User: What is the target, and where does the binder sit on it?

Model: The target is a bacterial LL-diaminopimelate aminotransferase, or possibly one domain of it. The binder, a nanobody, covers parts of several helices and adjoining loop and strand segments. All structures and changes in binding here are computed predictions, not measurements.

User: These are the sequences, numbered sequentially rather than by an antibody scheme.

Target: MTQCGAAAIFTPEGQSQVRQHIDYYLENARTILDWAHRTGLKAYGGEDSPYVWLQTPDGCGSWEFFDRMLNEAGVVCTPGVGFGPCGEGYVRLTAFNTHDATREAMEQLAGLSL

Starting nanobody: QVQLQESGGGLVQAGGSLRLSCAASAADLDLDFMGWYRQAPGKERAAAAAAFGGGVTEAADSVKGRFTISRDNAKNTVYLQMNSLKPEDTAVYYCAAASRGSGLRAYWGQGTQVTVSS

Modelled complex:
Amino acid sequence: MTQCGAAAIFTPEGQSQVRQHIDYYLENARTILDWAHRTGLKAYGGEDSPYVWLQTPDGCGSWEFFDRMLNEAGVVCTPGVGFGPCGEGYVRLTAFNTHDATREAMEQLAGLSL
Amino acid sequence: QVQLQESGGGLVQAGGSLRLSCAASAADLDLDFMGWYRQAPGKERAAAAAAFGGGVTEAADSVKGRFTISRDNAKNTVYLQMNSLKPEDTAVYYCAAASRGSGLRAYWGQGTQVTVSS
């Protein structure tokens, strides 16, 4: 495997482009965090990674909340138990999307019964 | 943008087996999630089994030990092996998928009928 493909990302222009893409998605993570705070759900992450971890409501496991989010709101998350037993009680939301799609998804989550 | 083709449904006797397939097609696929939902007559659609990136899978308690989900990432295809089928497994089975680029929204297949006779 050659090193030629990686050289462009280490230029100042390449590093700036990567940082702009990450910052774009981190804005989406803030939108998701804001939604969680408004609904009273505890949420974590979104600072160095475009993933937000959302604590599930009382009495609701990771799989159940994943199922409810998709069925009731059309929003996909990853149930935390999919990463192991320590993930029980959490779901992971991705911020990898456009700003408009992220806001639309948060509006759809208003239909979720909490 | 992502099109899903289900196959493998049909009529089977209780105790029997079926394997469902769902192939995803679209340019530039990078799927985080592929899974199966089912809707029995008169009931709400519910998750049956799901496969996530990194080789992680989960299934509903009602089908654990009987249904096994697997992925072939080279083919962008997910399979549901259904063993020890019961009449209550009778439902339309829908494939669902989400790519990293689509964000939080899922794509759905058209559904395939599974009928388990007693």

In the nanobody's CDR3, R105 forms a salt bridge with target E104. What does R105->Y do?

Model: Predicted binding is about the same, so the parent sequence, the best so far, stays. Tyrosine hydrogen-bonds to target E104, which may substitute for the charge pair.

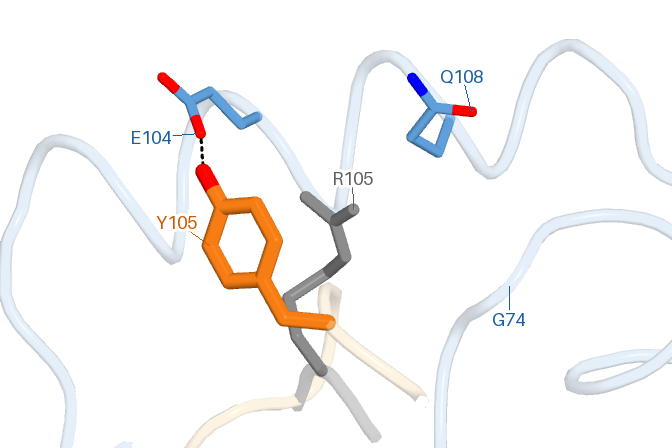
R105->Y near target E104 and Q108, with the old side chain gray, the new one orange and target residues blue. Dashes in these pictures mark polar contacts in a single prediction; a bond that most other predictions lack is treated as absent in the text.

User: Binder L104, also in CDR3, packs against target V75 and A105 and makes a backbone hydrogen bond with V76. What about L104->M?

Model: It ranks level with the parent sequence and is not kept. Methionine retains those contacts and reaches target L93 and M106, without evident benefit.

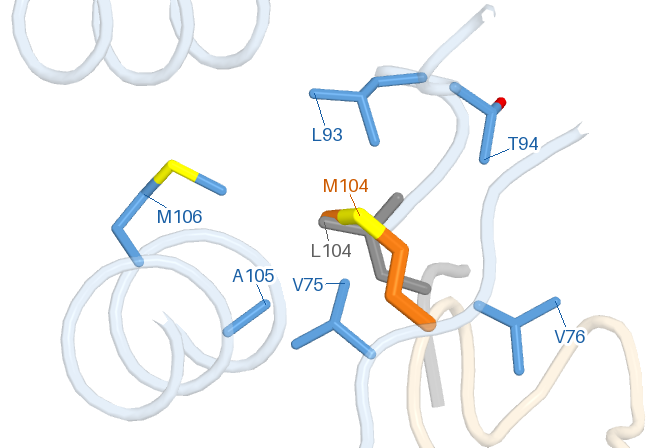
L104->M among target V75, V76, L93, A105 and M106.

User: F33 in CDR1 touches target F66, L70 and V76, while E58 in CDR2 touches target W63 and V81. How does F33->G/E58->D fare?

Model: It is a far poorer predicted binder. No reliable binding arrangement emerges, so its contacts are unknown. Losing the aromatic ring could matter, but the two substitutions cannot be separated here.

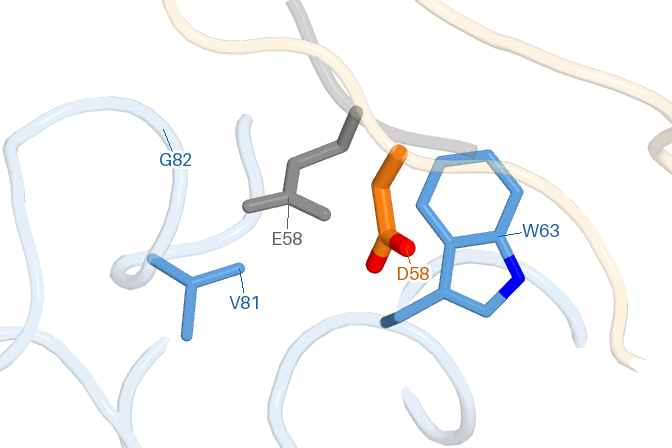
E58->D beside target W63, V81 and G82.

User: What if that same ring is replaced through F33->R alone?

Model: Predicted affinity decreases. Arginine touches target V76 and hydrogen-bonds to its backbone, but loses F66 and L70. A charged group probably suits this hydrophobic patch poorly.

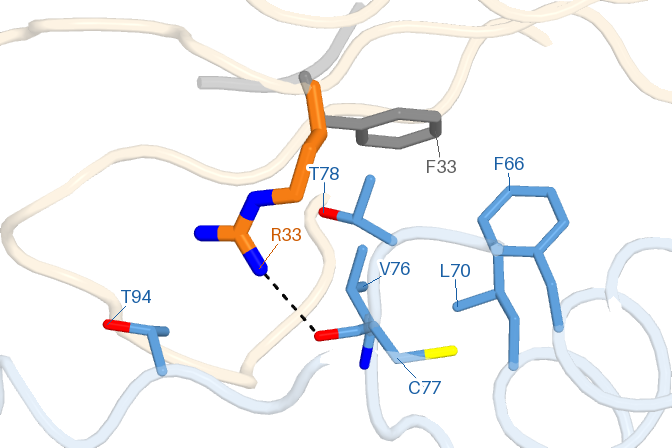
F33->R with target F66, L70 and V76.

User: And E58->L, replacing the glutamate against target W63 and V81?

Model: This mutant ranks higher and becomes the parent sequence. Leucine keeps both contacts and adds target P79 and G82. It likely fits this nonpolar surface better than a carboxylate, which is costly to remove from water.

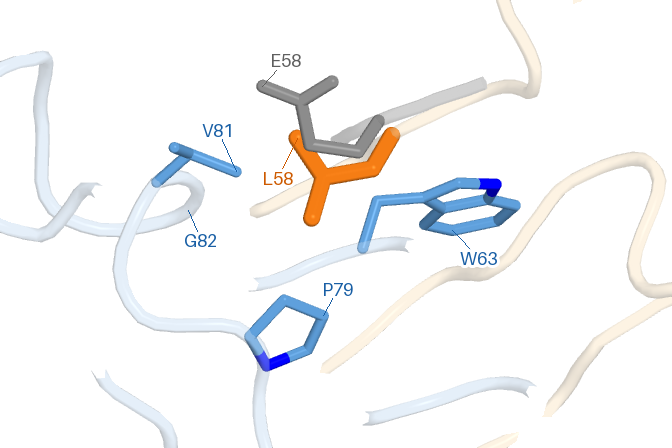
E58->L against target W63, P79, V81 and G82.

User: F52 in CDR2 rests on target F66, T78 and P79. What happens with F52->L/L58->A, which also changes that new leucine?

Model: Predicted binding is much weaker. L52 loses target F66, A58 touches only W63, and binder R105 loses a contact it has with target Q108 in the parent sequence. Reduced hydrophobic packing is a plausible cause, though this pair cannot show which position matters more.

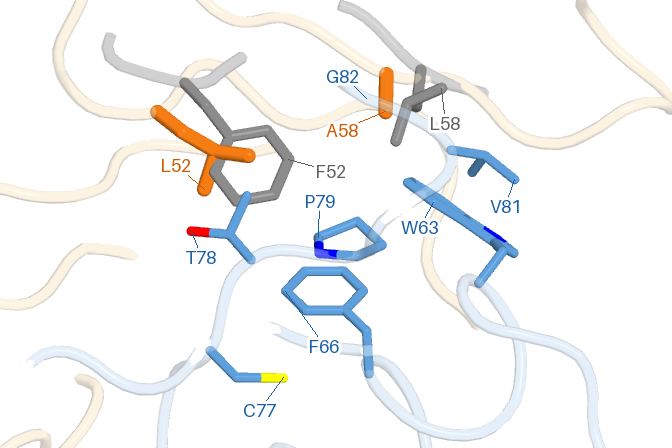
F52->L/L58->A with target W63, F66, T78, P79 and V81.

User: The backbone of G103 in CDR3 hydrogen-bonds to target N97. What about L58->A/G103->L?

Model: Predicted affinity is essentially unchanged, and the parent sequence stays. A58 again touches only target W63, while L103 grazes G74 and V75. Binder V56 gains target F83, but binder L104 loses its backbone bond and R105 its Q108 contact. Effects may offset each other, yet the result points toward F52->L as the main problem in the previous mutant.

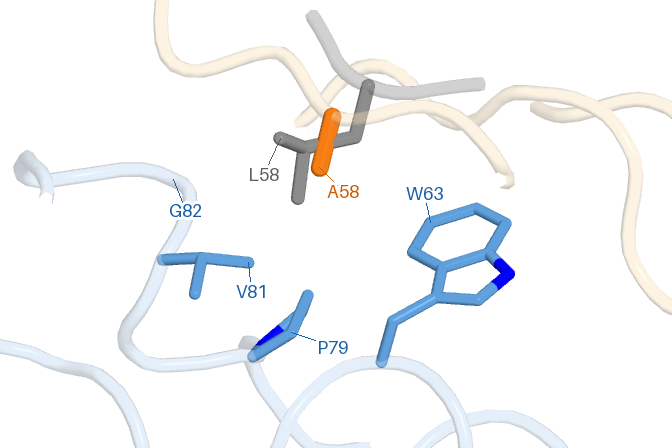
L58->A near target W63, P79, V81 and G82.

User: How does R105->P do, given that the arginine contacts target E104 and Q108?

Model: It ranks lower. Proline makes no persistent target contact, and neighboring binder L104 loses its backbone bond to target V76. Unlike tyrosine, proline cannot hydrogen-bond to the glutamate, and its constrained backbone may distort CDR3.

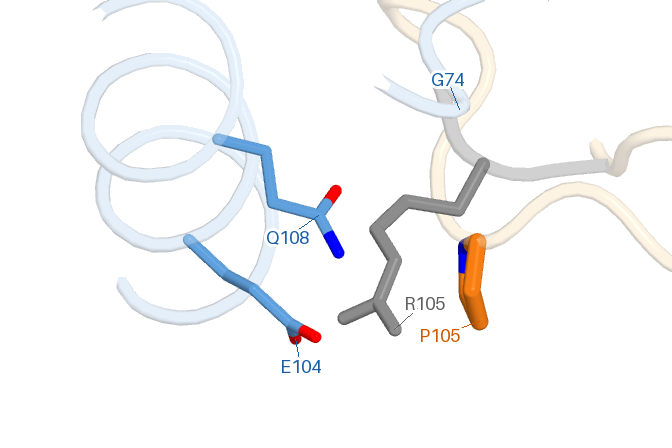
R105->P near target G74, E104 and Q108.

User: What does F52->I do to the packing on target F66, T78 and P79?

Model: Predicted affinity decreases sharply. Isoleucine keeps T78 and P79 but, like leucine, misses F66. Hydrophobicity alone seems insufficient, and the reach and flat face of an aromatic ring probably matter.

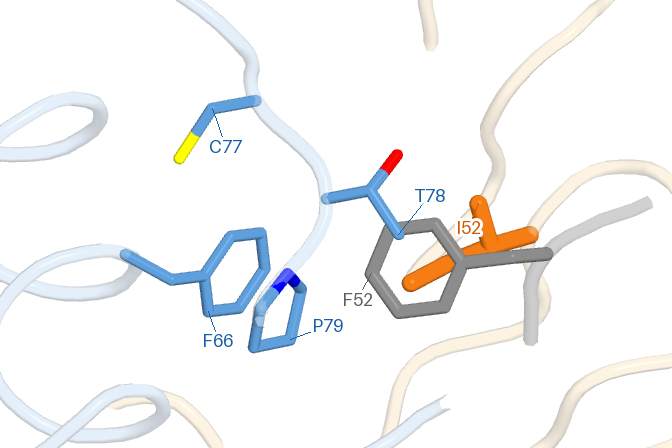
F52->I with target F66, T78 and P79.

User: V56 in CDR2 touches target G82, and F33 still lies on target F66, L70 and V76. What about F33->Y/V56->I?

Model: It is a better predicted binder, and both substitutions enter the parent sequence. Y33 preserves the ring's contacts, while I56 adds target F83. The extra packing may help, but neither substitution can be credited alone.

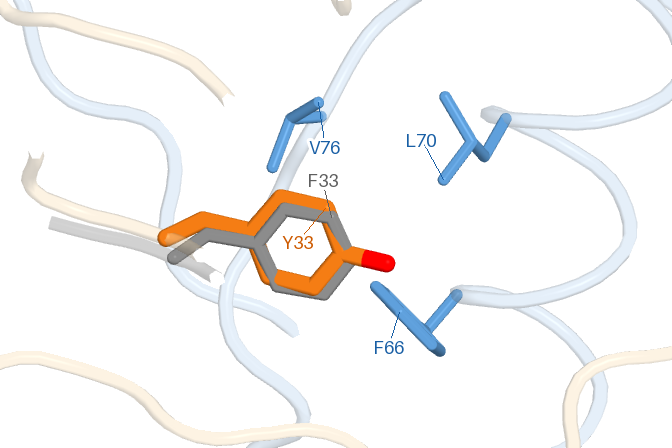
F33->Y against target F66, L70 and V76.

User: I56 now touches target G82 and F83, while binder G101 in CDR3 brushes target N97. How does I56->Y/G101->S compare?

Model: Predicted binding is weaker. Y56 keeps both contacts and adds target T78, and S101 still only skims N97. The contacts do not explain the decline.

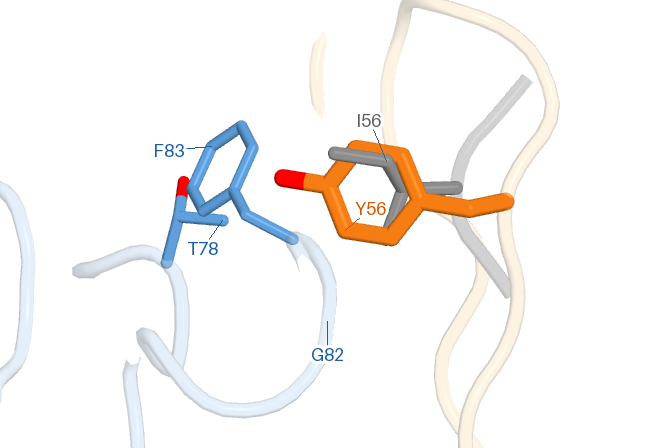
I56->Y beside target T78, G82 and F83.

User: What about Y33->G, at the ring covering target F66, L70 and V76?

Model: The mutant is a poorer predicted binder. Glycine retains just a faint contact with V76, and binder framework residue Y37 loses a hydrogen bond to target D67. As with arginine, leaving F66 and L70 less covered is the likely cost.

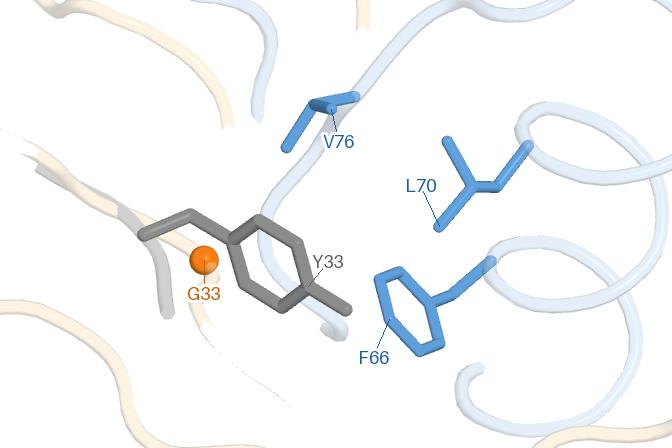
Y33->G with target F66, L70 and V76.

User: L58 packs against target W63, P79, V81 and G82, whereas S99 in CDR3 has no lasting target contact. What does L58->F/S99->P do?

Model: It ranks below the parent sequence. F58 touches the same residues, P99 stays off the target, and binder F52 gains target C77. These contacts offer no explanation, although a crowded ring or a stiffened CDR3 could be responsible.

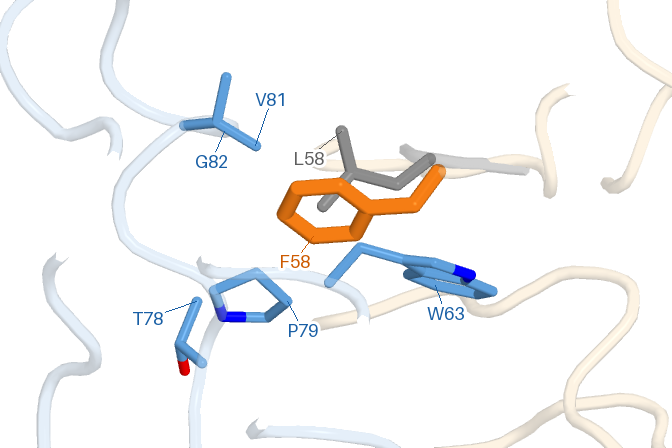
L58->F against target W63, P79, V81 and G82.

User: And F52->L/L104->I? The phenylalanine contacts target F66, T78 and P79, and the leucine contacts target V75, V76 and A105.

Model: Predicted binding is far weaker. L52 again loses F66, while I104 keeps V75 and A105 but loses the backbone bond to V76. This fits the other aliphatic replacements at 52, though the branched isoleucine at 104 may contribute.

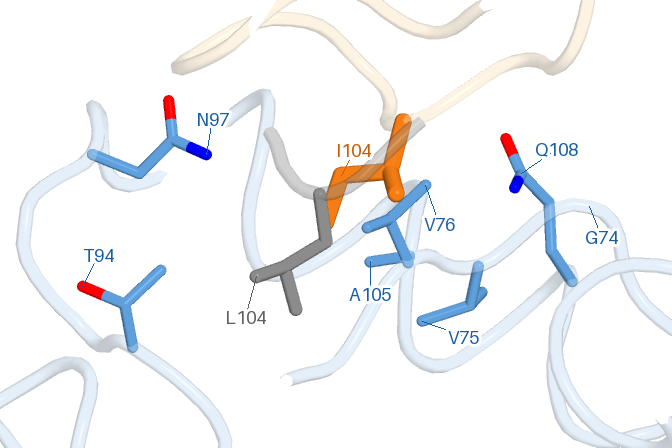
L104->I near target V75, V76 and A105.

User: What about F52->W, at that same spot on target F66, T78 and P79?

Model: It ranks about the same, so phenylalanine stays. Tryptophan keeps all those contacts and hydrogen-bonds to the backbone of target C77. Either ring apparently supplies the needed packing, and the added bond brings no clear gain.

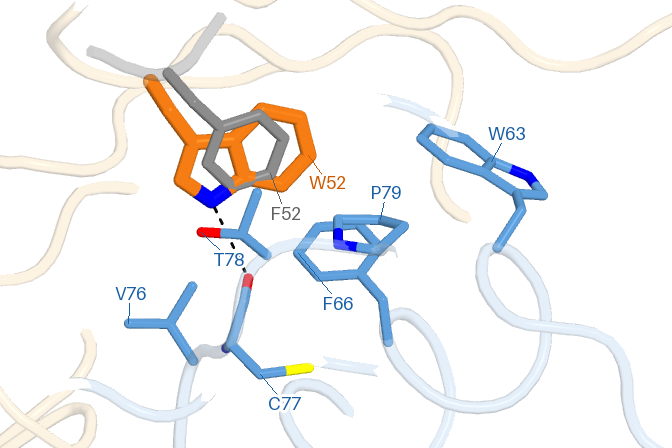
F52->W with target F66, C77, T78 and P79.

User: In CDR3, A98 touches target V76 and G101 lightly meets target N97. How does A98->T/G101->E fare?

Model: Predicted affinity increases, and this becomes the parent sequence. T98 still packs against V76, while E101 only grazes target A101. Binder L104 gains target L93, and binder R105 gains target A105. CDR3 may settle more snugly, but the share of each substitution is unknown.

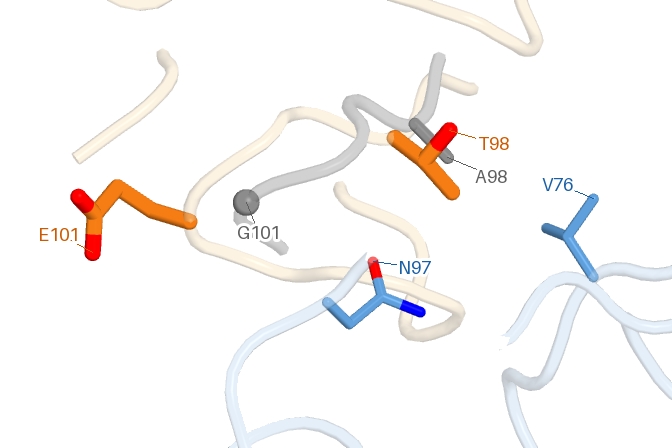
A98->T/G101->E with target V76 and N97.

User: Which design is best overall?

Model: That last mutant, carrying F33->Y/V56->I/E58->L/A98->T/G101->E. It ranks far higher than the starting nanobody, and its interface is predicted with confidence.

Final nanobody: QVQLQESGGGLVQAGGSLRLSCAASAADLDLDYMGWYRQAPGKERAAAAAAFGGGITLAADSVKGRFTISRDNAKNTVYLQMNSLKPEDTAVYYCAATSRESGLRAYWGQGTQVTVSS

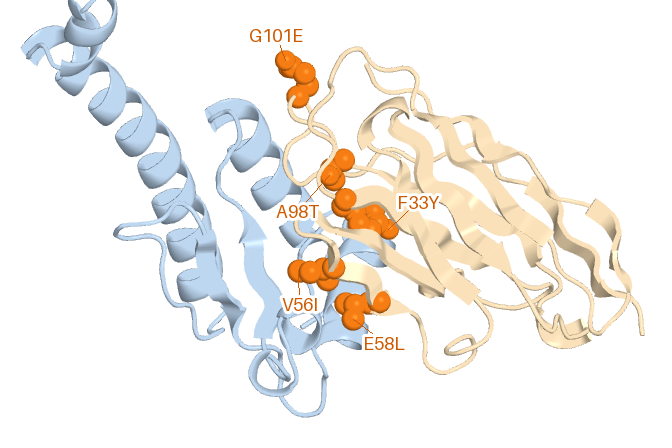
The final complex, with the target pale blue, the binder pale orange and side chains that differ from the start as orange spheres.

User: So what does this target want from a binder?

Model: The predictions favor aromatic rings around target F66: phenylalanine or tryptophan at binder position 52, and tyrosine or phenylalanine at 33, which also covers target L70 and V76. Beside target W63, P79 and V81, they prefer leucine to glutamate at 58. Isoleucine at 56 and T98 with E101 belong to the best design, though each is supported only in combination.

In CDR3, leucine or methionine suits 104, with its backbone bonded to target V76, and arginine or tyrosine at 105 provides a polar partner for target E104. Binder Y37, R45, A47, A50, A60 and W108 line the target helix running from W63 to N71, but their preferences are untested.

The predictions disfavor leucine or isoleucine at 52, glycine or arginine at 33, and proline at 105. More contacts alone do not ensure stronger predicted binding, and the most consistent requirement is keeping aromatic cover on the hydrophobic patch around target F66.